User: One stretch of this target stands out: a strand where a phenylalanine sits between two prolines, with a second phenylalanine just before them. The target is peptide deformylase from a candidate-phylum bacterium, and the binder is a 75-residue, three-helix miniprotein.
Target sequence: MALKIIQEPDTLLHLKCEPVVNFEEAKHIAGELLTVIKSVSKWRNRWLGFAANQIGYSKRIIALRKVKNEYEILVNPILVEKRFPFPSIEKCYSLNPKEKYLVRRYLWTRVKYQDLNSNSREMTLRGPSAIYQEMDHLDGILVSEVGLRIL
Starting binder sequence: DEEELEELFEEAYESVFEIIEKGDEEFLEAAIEIMEEMEEFIGDDEDELMEAVAKKFEKLKKKAKKALKKVEKKQ

Computed backbone of the complex, before any changes:
């Protein structure tokens, strides 16, 4: 079955996603997220992420590309530290692909989350802009609502 | 608008300055990589706002690269 990326103005994009308690459900959703992110991955684009609500699930799960061909599923992620404000130019697969936005993000990020086996995890990220947009998606916030449109 | 653009880049210049003072090579390298990736995102559009954004990134990138060379010489 082909996966579809939910497009504005779908109301699902604007709802706050529910925490995950059923990790068998989380594994299913993660599989679909990984399929989507790999289908659009380019070998030189390390800014890639998707939130579960972009593929139809109002659950707090995101997928991030970390480095070449490395992906991480973050369940119930919480940003615990952010430092060094820095501008990011972003677009969103749930919006018009020609629109680009300038947004305040951060060069240093600490995130706590659960893996697919419900084990607690922590990650330190240097310079990825993707996690902030994906966290916003989980809160029903699109980059068009928080960024300055520049194109 | 233009005020928001200026504010964002003022914050970015302060961040780069702070990272330079700390001599943190990994952060300087990360900042440069981000700016290079964003430049690919901008492309060669001739939109006036995109050109202004590109110029601000170029100035910031030059500052970060100069600082990186300084840190590398310290060992």
């Amino acid at each position: 079955m082909a996966l579809k990326i939910i497009q504005e103005p779908d109301t699902l994009l604007h709802l706050k996603c529910e925490p995950v308690v059923n990790f068998e459900e989380a594994k299913h959703i993660a599989g679909e997220l990984l399929t989507v992110i790999k289908s659009v991955s380019k070998w030189r684009n390390r800014w890639l992420g998707f939130a579960a609500n972009q593929i139809g699930y109002s659950k707090r799960i995101i997928a991030l590309r970390k480095v070449k061909n490395e992906y991480e599923i973050l369940v119930n992620p919480i940003l615990v530290e952010k430092r060094f404000p820095f501008p990011s130019i972003e677009k969103c697969y749930s919006l018009n692909p020609k629109e680009k936005y300038l947004v305040r993000r951060y060069l240093w990020t600490r995130v706590k989350y659960q893996d697919l086996n419900s084990n607690s995890r922590e990650m330190t990220l240097r310079g990825p802009s993707a996690i902030y947009q994906e966290m916003d998606h989980l809160d029903g916030i699109l980059v068009s609502e928080v960024g300055l449109r520049i194109l | 608008d233009e005020e928001e653009l200026e504010e964002l880049f003022e914050e970015a210049y302060e961040s780069v300055f702070e990272i330079i003072e700390k001599g943190d090579e990994e952060f300087l390298e990360a900042a440069i990589e981000i700016m290079e990736e964003m430049e690919e995102f901008i492309g060669d559009d001739e939109d006036e706002l995109m050109e202004a954004v590109a110029k601000k990134f170029e100035k910031l990138k030059k500052k970060a690269k100069k600082a990186l060379k300084k840190v590398e010489k310290k060992q």
What should I keep in mind about that stretch?

Model: It is target residues Phe84, Pro85, Phe86 and Pro87: greasy, rigid and exposed. Positively charged target residues such as Arg104 and Arg126 lie around it, so a binder can use both nonpolar and acidic side chains. Structures and outcomes here are all computed; nothing has been measured. The starting design has no confidently modelled pose, so its contacts can't be read.

User: True or false: the candidate with Phe9→Met and Glu18→Asp, both on helix 1, is predicted to bind the target less tightly than the parent, here the starting design.

Model: True; it is predicted to bind less tightly, so the parent stays. Neither version has a trustworthy pose, so no contacts explain the drop, and the two edits can't be separated.

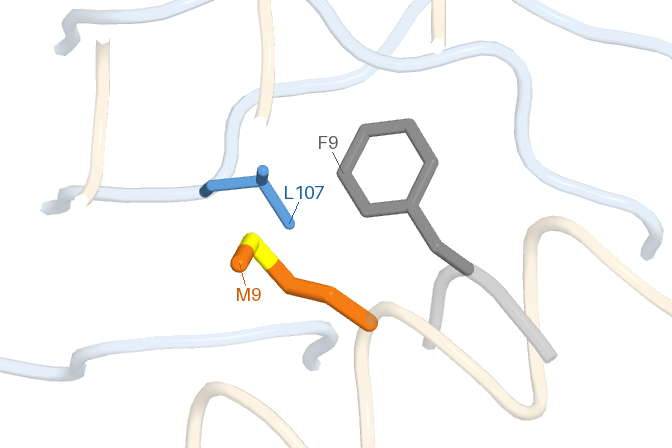
Phe9→Met, the old binder laid onto the new pose, with the old side chain gray, the new one orange and the target's Leu107 blue. Dashes in these pictures mark polar contacts in a single prediction; only those that persist from model to model count as bonds in the text.

User: I only have budget for edits predicted to improve binding. Does Glu37→Phe, on helix 2 of the same parent, qualify?

Model: It qualifies; predicted binding goes up by a large margin, and this candidate becomes the parent. The model now settles on a confident pose, in which Phe37 lies against the target's Trp47 and Ser88. A likely reason is that an aromatic ring suits a tryptophan neighbor better than a charged glutamate does.

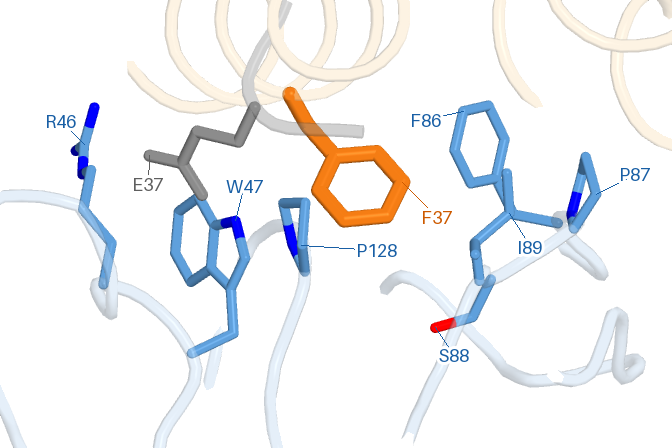
Glu37→Phe beside the target's Trp47 and Ser88, with Arg46 and Pro128 nearby.

User: Relative to that new parent, is the Ser15→Asp candidate, changed on helix 1, predicted to be a tighter or a looser binder?

Model: Looser, by a large predicted margin; the parent is unchanged. In the parent, Ser15 rests on the target's Phe84, and its side chain hydrogen-bonds to the backbone of Pro85. With Asp15 the confident pose disappears. Perhaps the larger, charged side chain is a poor fit where a small polar one sat.

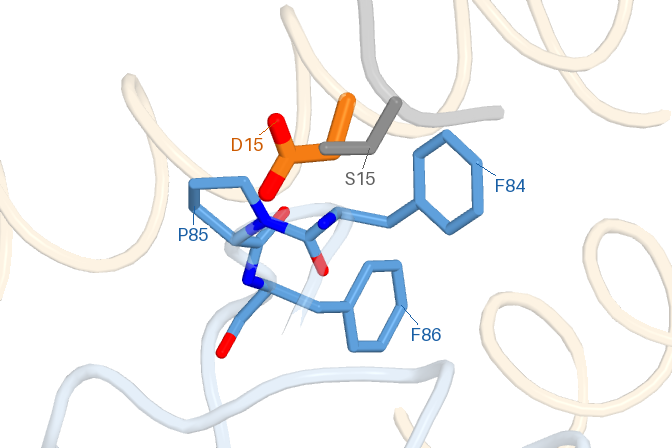
Ser15→Asp, the variant laid onto the parent's pose, with the target's Phe84, Pro85 and Phe86.

User: True or false: Ala12→Val, also on helix 1, is predicted to bind less tightly than the parent.

Model: True, and the predicted loss is large, so the edit is dropped. Ala12 sits against the target's Phe86 and Pro87, and the valine version has no dependable pose. Valine is just as nonpolar but bulkier, so a shortage of room is the plausible cause.

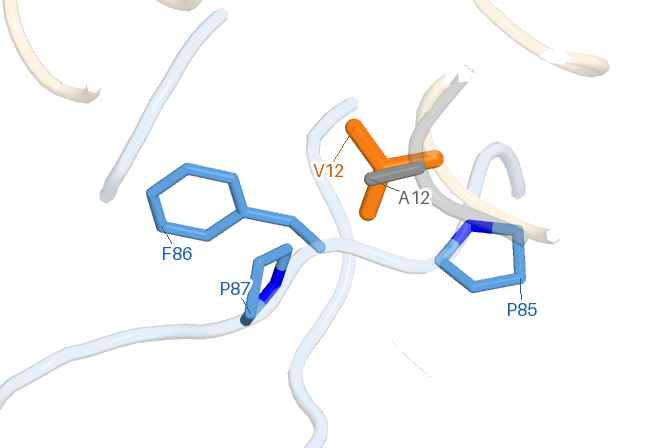
Ala12→Val near the target's Pro85, Phe86 and Pro87.

User: My budget is still for predicted gains only. Does a candidate with Leu5→Lys on helix 1 and Ile34→Ser on helix 2 qualify?

Model: It qualifies; predicted binding rises a lot, and both edits carry forward into the new parent. Leu5 hardly met the target's Leu102, whereas Lys5 lies along Leu102 and Leu148. Ile34 covered Phe86, Leu107 and Pro128; Ser34 keeps only Phe86. Nearby, Glu4 gains Leu148 and Phe9 gains Leu102, while Leu49 and Met50 let go of Ile150 and Phe57 leaves Pro87. Lysine's long carbon chain can cover leucines while its charge stays in water, which may help, but the pair was tested together and the credit can't be divided.

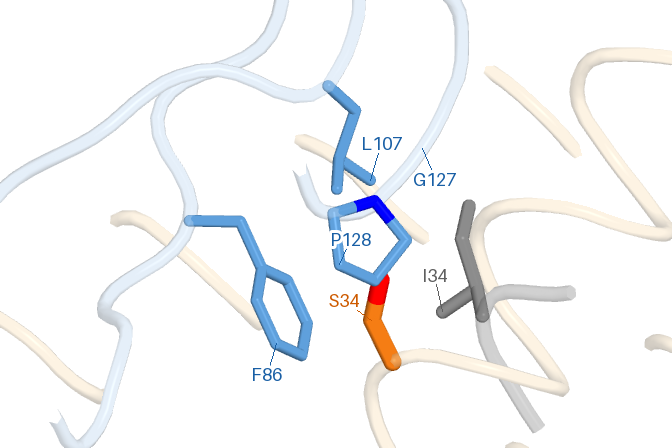
Ile34→Ser near the target's Phe86, Leu107, Gly127 and Pro128.

User: Against this parent, is Ala12→Leu predicted to be tighter or looser?

Model: Looser, and by a wide predicted margin; the parent stands. Leu12 keeps Phe86 and Pro87 and adds the target's Leu102, and the binder's Ile19 and Ala31 now reach Phe86. In exchange, Glu4 loses Leu148, Lys5 loses Leu102 and Leu8 loses Pro87. The larger side chain probably disturbs its neighbors' packing, so more contact at one position isn't a gain overall.

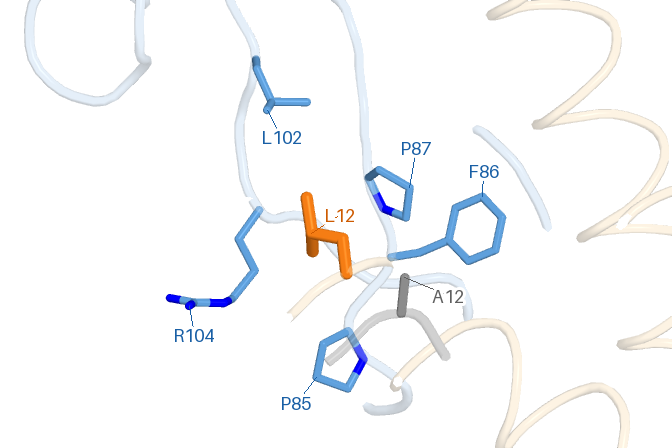
Ala12→Leu beside the target's Phe86, Pro87 and Leu102.

User: True or false: the candidate pairing Glu11→Met on helix 1 with Phe57→Tyr on helix 3 is predicted to bind less tightly than the parent.

Model: True; the predicted drop is large, and neither edit is kept. Glu11 touches the target's Pro85 and forms a salt bridge with Arg104. Met11 spreads over Pro85, Phe86, Pro87 and Arg104 but cannot make that salt bridge. Phe57 packs against Phe86, where Tyr57 makes only slight contact. Phe37 picks up Arg46, but Leu8 loses Pro87 and Val16 loses Phe86. The lost charge pairing may matter, though the pair hides each edit's share.

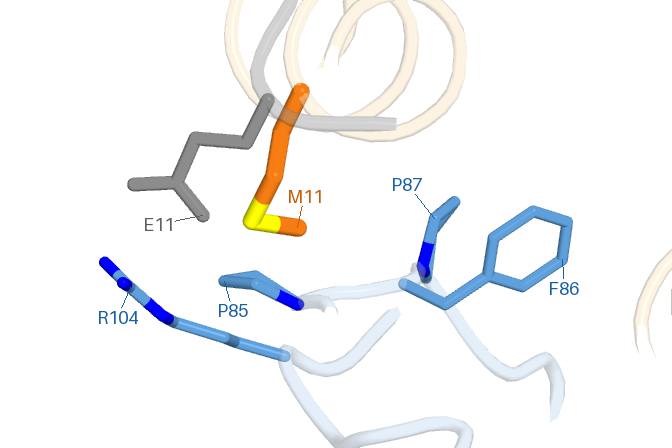
Glu11→Met with the target's Pro85, Phe86, Pro87 and Arg104.

User: Does Leu8→Met, on helix 1, qualify for a budget reserved for predicted improvements?

Model: It doesn't; predicted binding is flat, and the parent is retained. Leu8 packs against the target's Pro87, Leu102 and Arg104. Met8 keeps all three and adds Leu148. Glu4 gains a salt bridge with Arg104, while Glu11 loses its packing on Pro85. Both side chains are nonpolar and similar in size, which probably explains the tie.

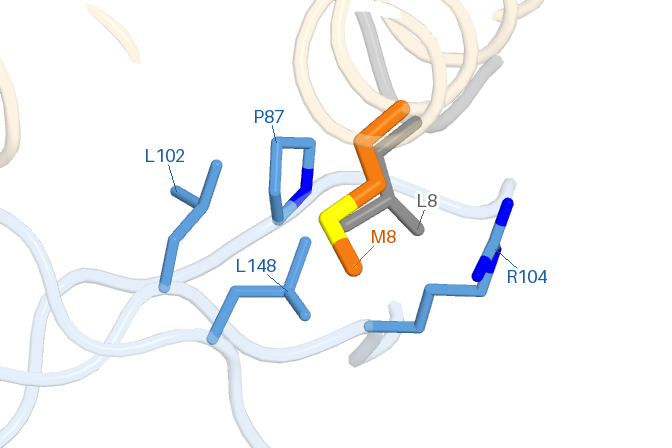
Leu8→Met among the target's Pro87, Leu102, Arg104 and Leu148.

User: Take Ala12→Glu on helix 1 together with Met38→Tyr on helix 2. Is that candidate predicted to be tighter or looser than the parent?

Model: Looser, with a large predicted loss, so the parent holds. Ala12 rests on the target's Phe86 and Pro87, and Met38 on Pro87 and Ile89; the new pair has no reliable pose. A long, charged glutamate looks ill-suited to that greasy spot, but the effect of Tyr38 can't be told apart from it.

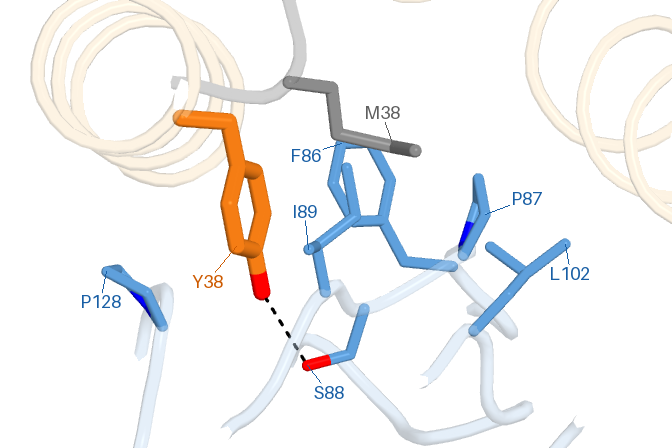
Met38→Tyr near the target's Pro87, Ser88 and Ile89.

User: True or false: with Glu11→Gly on helix 1 and Ala30→Gly on helix 2, the candidate is predicted to bind less tightly than the parent.

Model: True; predicted binding is plainly weaker, and the parent remains. Gly11 loses the salt bridge with the target's Arg104 and scarcely meets Pro85. Ala30 had only marginal contact with Arg126, Gly127 and Pro128, and Gly30 has little more than a trace with the last two. The contacts point to position 11, since glycine has no side chain to pair with an arginine, but they don't prove it.

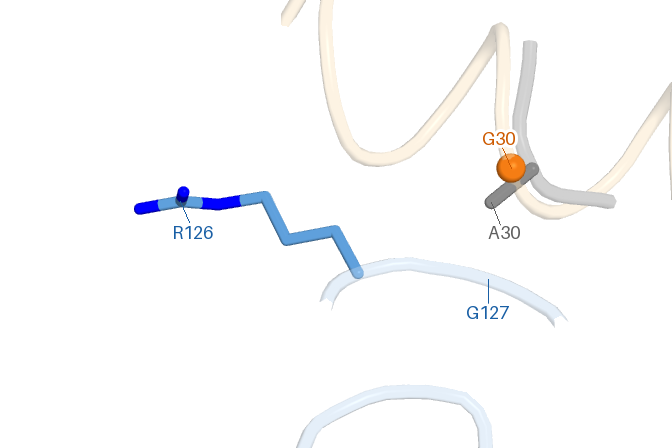
Ala30→Gly near the target's Arg126 and Gly127.

User: Does the combination of Ser15→Leu on helix 1 and Phe57→Tyr on helix 3 qualify as a predicted improvement?

Model: It doesn't; predicted binding falls sharply, and the parent is kept. Ser15's contact with the target's Phe84 and its hydrogen bond to the Pro85 backbone are gone, as is Phe57's packing on Phe86, because no confident pose remains. Leucine is bulkier than serine and cannot make that hydrogen bond, a likely handicap, though Tyr57 may contribute.

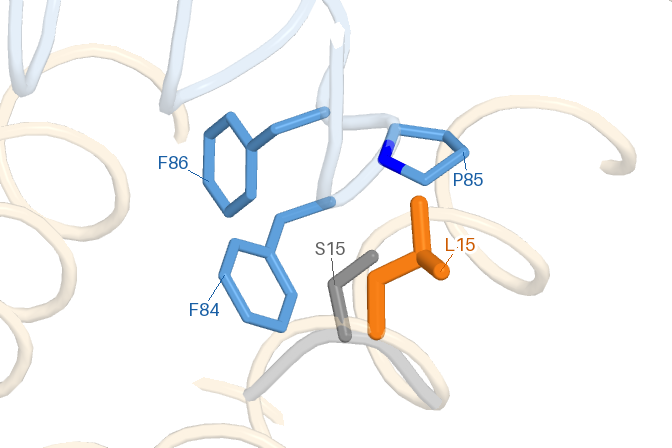
Ser15→Leu, the variant laid onto the parent's pose, with the target's Phe84, Pro85 and Phe86.

User: Now a single edit on helix 1, Glu11→Arg. Is it predicted to be tighter or looser than the parent?

Model: Looser, by a large predicted margin; the parent stays. Glu11 pairs with the target's Arg104 and touches Pro85, and the arginine version loses its confident pose. Putting a positive charge where a negative one faced Arg104 would replace attraction with repulsion, and here no second edit clouds the result.

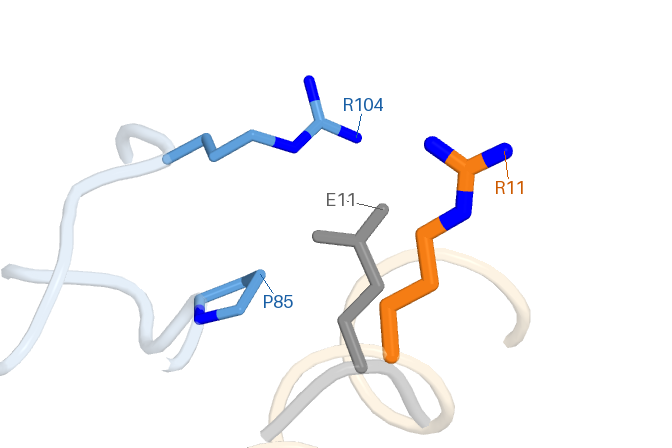
Glu11→Arg, the variant laid onto the parent's pose, with the target's Pro85 and Arg104.

User: True or false: a candidate carrying Ser34→Phe on helix 2 and Phe57→Trp on helix 3 is predicted to bind less tightly than the parent.

Model: True, and much less tightly by prediction, so both edits are discarded. Ser34 touches the target's Phe86; Phe34 covers Phe86, Ser88, Leu107 and Pro128. Trp57 still packs on Phe86, but Leu8 loses Pro87. Two larger aromatics may crowd the site, yet the contacts alone don't account for so large a fall.

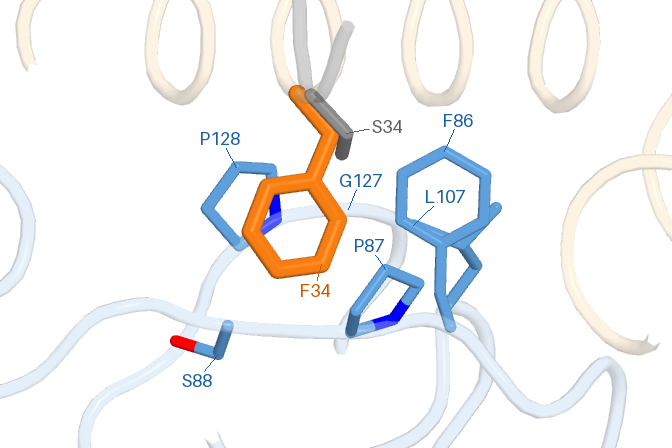
Ser34→Phe with the target's Phe86, Ser88, Leu107 and Pro128.

User: Does Ser15→Asp on helix 1, this time with Phe41→Glu on helix 2, qualify for the predicted-gains budget?

Model: It doesn't; predicted binding drops heavily, and the parent is unchanged. Asp15 gains a salt bridge with the target's Arg104 and touches Pro85, but Ser15's contacts are lost. Phe41 packed on Ile89 and Lys100; Glu41 packs on Arg46 and Ile89, forms salt bridges with Arg46 and Lys100, and makes a backbone hydrogen bond to Lys100. Elsewhere, Leu8 trades Pro87 and Arg104 for Leu148, Lys5 loses Leu102, Phe9 gains Ile150 and Val16 gains Pro87. New charge pairs evidently don't offset the disturbed packing. Asp15 is the likelier culprit, as it also failed alone in an earlier parent.

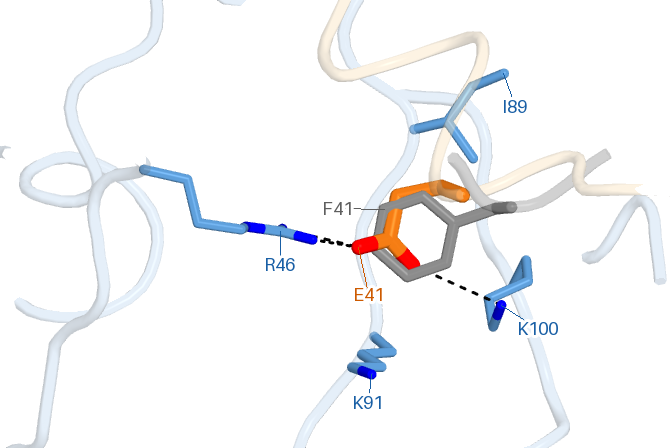
Phe41→Glu, the old binder laid onto the new pose, with the target's Arg46, Ile89 and Lys100.

User: Is Leu8→Ala, a lone edit on helix 1, predicted to be tighter or looser than the parent?

Model: Looser, with a large predicted loss; the leucine stays. Leu8 fills space against the target's Pro87, Leu102 and Arg104, and the alanine version has no confident pose. Alanine is probably too short to cover that nonpolar surface.

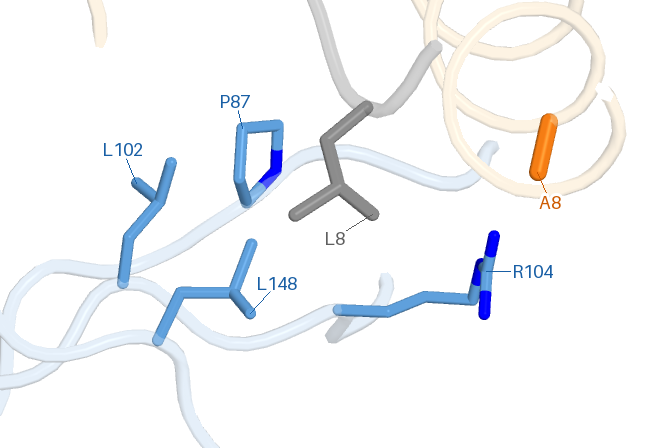
Leu8→Ala, the variant laid onto the parent's pose, with the target's Pro87, Leu102, Arg104 and Leu148.

User: True or false: Glu26→Arg plus Phe41→Tyr, both on helix 2, is predicted to bind less tightly than the parent.

Model: True; predicted binding is clearly weaker, and the parent stands. Glu26 forms a salt bridge with the target's Arg126. Arg26 packs on Trp108 and Arg126 but brings like charges together. Tyr41 keeps Phe41's contacts with Ile89 and Lys100, so the charge clash is the more likely cause, though not an isolated one.

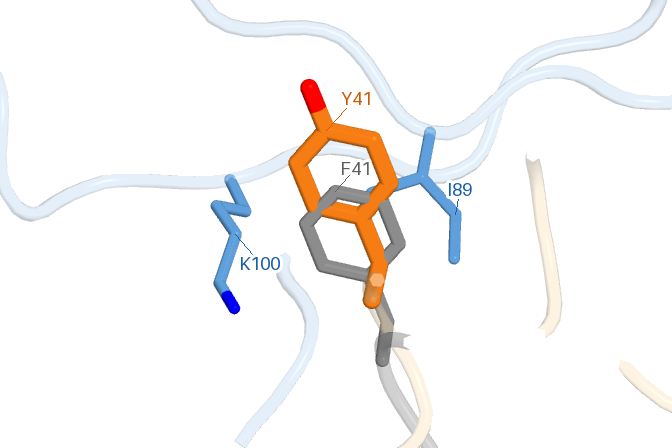
Phe41→Tyr beside the target's Ile89 and Lys100.

User: Does Glu40→Asp with Phe41→Glu, again on helix 2, qualify as a predicted improvement?

Model: It qualifies; predicted binding goes up, plainly though not dramatically, and both edits enter the new parent. Glu40 had no steady target contact, while Asp40 forms a salt bridge with the target's Arg46. Glu41 still packs on Ile89 but gives up Lys100. The new charge pair may explain the gain, but the edits came together.

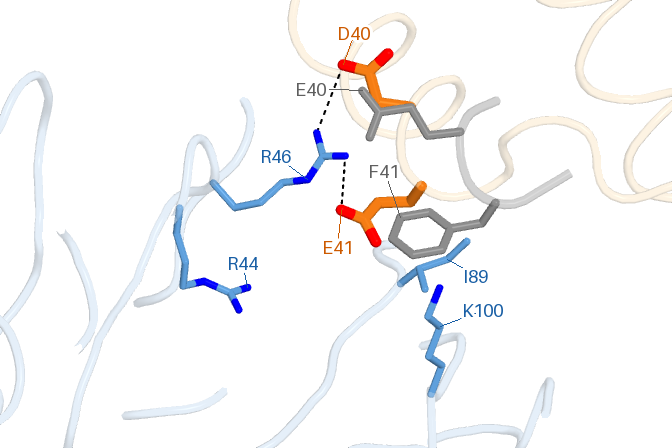
Glu40→Asp and Phe41→Glu near the target's Arg46, Ile89 and Lys100.

User: Against this parent, is Leu8→Ala with Val16→Ile, both on helix 1, predicted to be tighter or looser?

Model: Looser, by a large predicted margin, so the parent is kept. Ala8 retains the target's Arg104 but loses Pro87 and Leu102. Ile16 keeps Phe86 and adds Pro87, which doesn't rescue the candidate. Alanine's short side chain is again the likely problem; Ile16 alone remains untested.

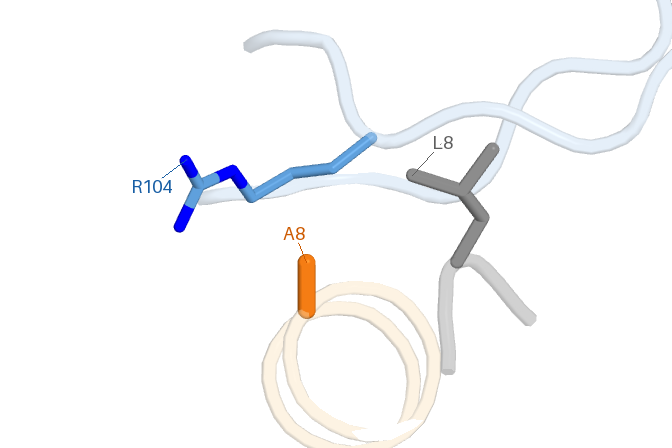
Leu8→Ala, the old binder laid onto the new pose, with the target's Arg104.

User: True or false: Glu33→Ala on helix 2 with Lys73→Ala on helix 3 is predicted to bind less tightly than the parent.

Model: False; predicted binding is roughly equal, and the parent is retained. Glu33 only grazes the target's Trp47, Arg126, Gly127 and Pro128, and Ala33 grazes Pro128 alone. Position 73 has no steady target contact either way. With so little contact to lose, a tie is unsurprising.

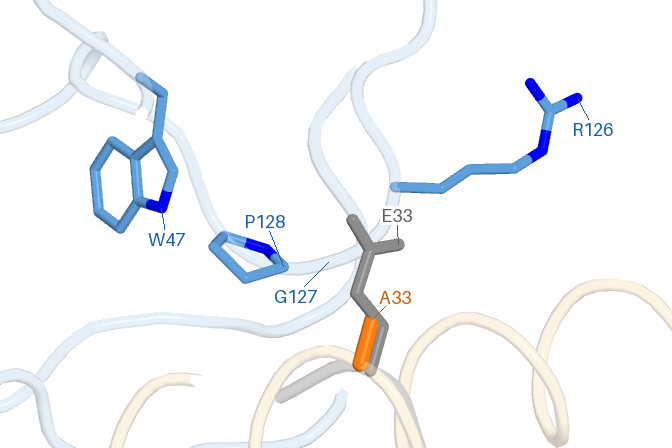
Glu33→Ala near the target's Trp47, Arg126, Gly127 and Pro128.

User: Which design stands as the best, then?

Model: The parent from the Glu40→Asp, Phe41→Glu step, which also carries Glu37→Phe, Leu5→Lys and Ile34→Ser. It is predicted to bind far better than the starting design, with a confident interface.
Final binder sequence: DEEEKEELFEEAYESVFEIIEKGDEEFLEAAIESMEFMEDEIGDDEDELMEAVAKKFEKLKKKAKKALKKVEKKQ

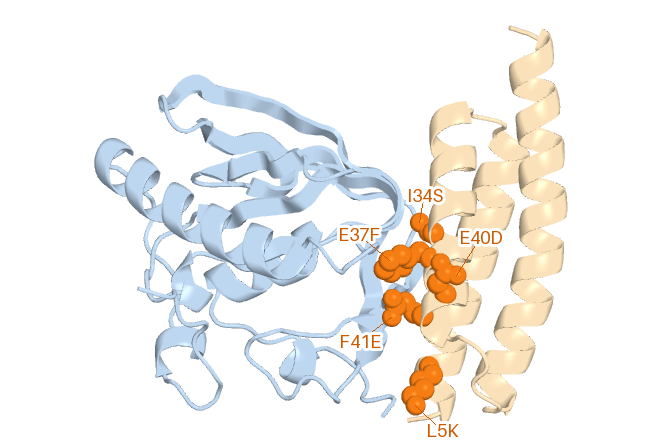
The whole final complex, target pale blue and binder pale orange, with the side chains that differ from the start as orange spheres.

User: What does this target want from a binder?

Model: The predictions favor a helix 1 that fits closely over the target's Phe84–Pro87 stretch. Position 12 needs a small side chain: valine and leucine each lose badly alone. Position 15 favors serine, small and able to hydrogen-bond; aspartate fails alone, and leucine fails in a pair. Position 8 needs a longer nonpolar side chain, with leucine and methionine equal and alanine too short. Position 11 favors glutamate facing Arg104; arginine fails alone, while methionine and glycine fail only in pairs.

On helix 2, phenylalanine at 37 suits Trp47, the clearest single gain. Acidic residues suit the arginines: Glu26 and Glu29 near Arg126, Asp40 near Arg46. Lys5, Ser34, Asp40 and Glu41 arrived in winning pairs, so their separate worth is uncertain. So is that of Phe57, whose tyrosine and tryptophan replacements lost only in company.

Avoid bulk at position 12, positive charge facing Arg104 and probably Arg126, and the assumption that more contacts or salt bridges mean better predicted binding.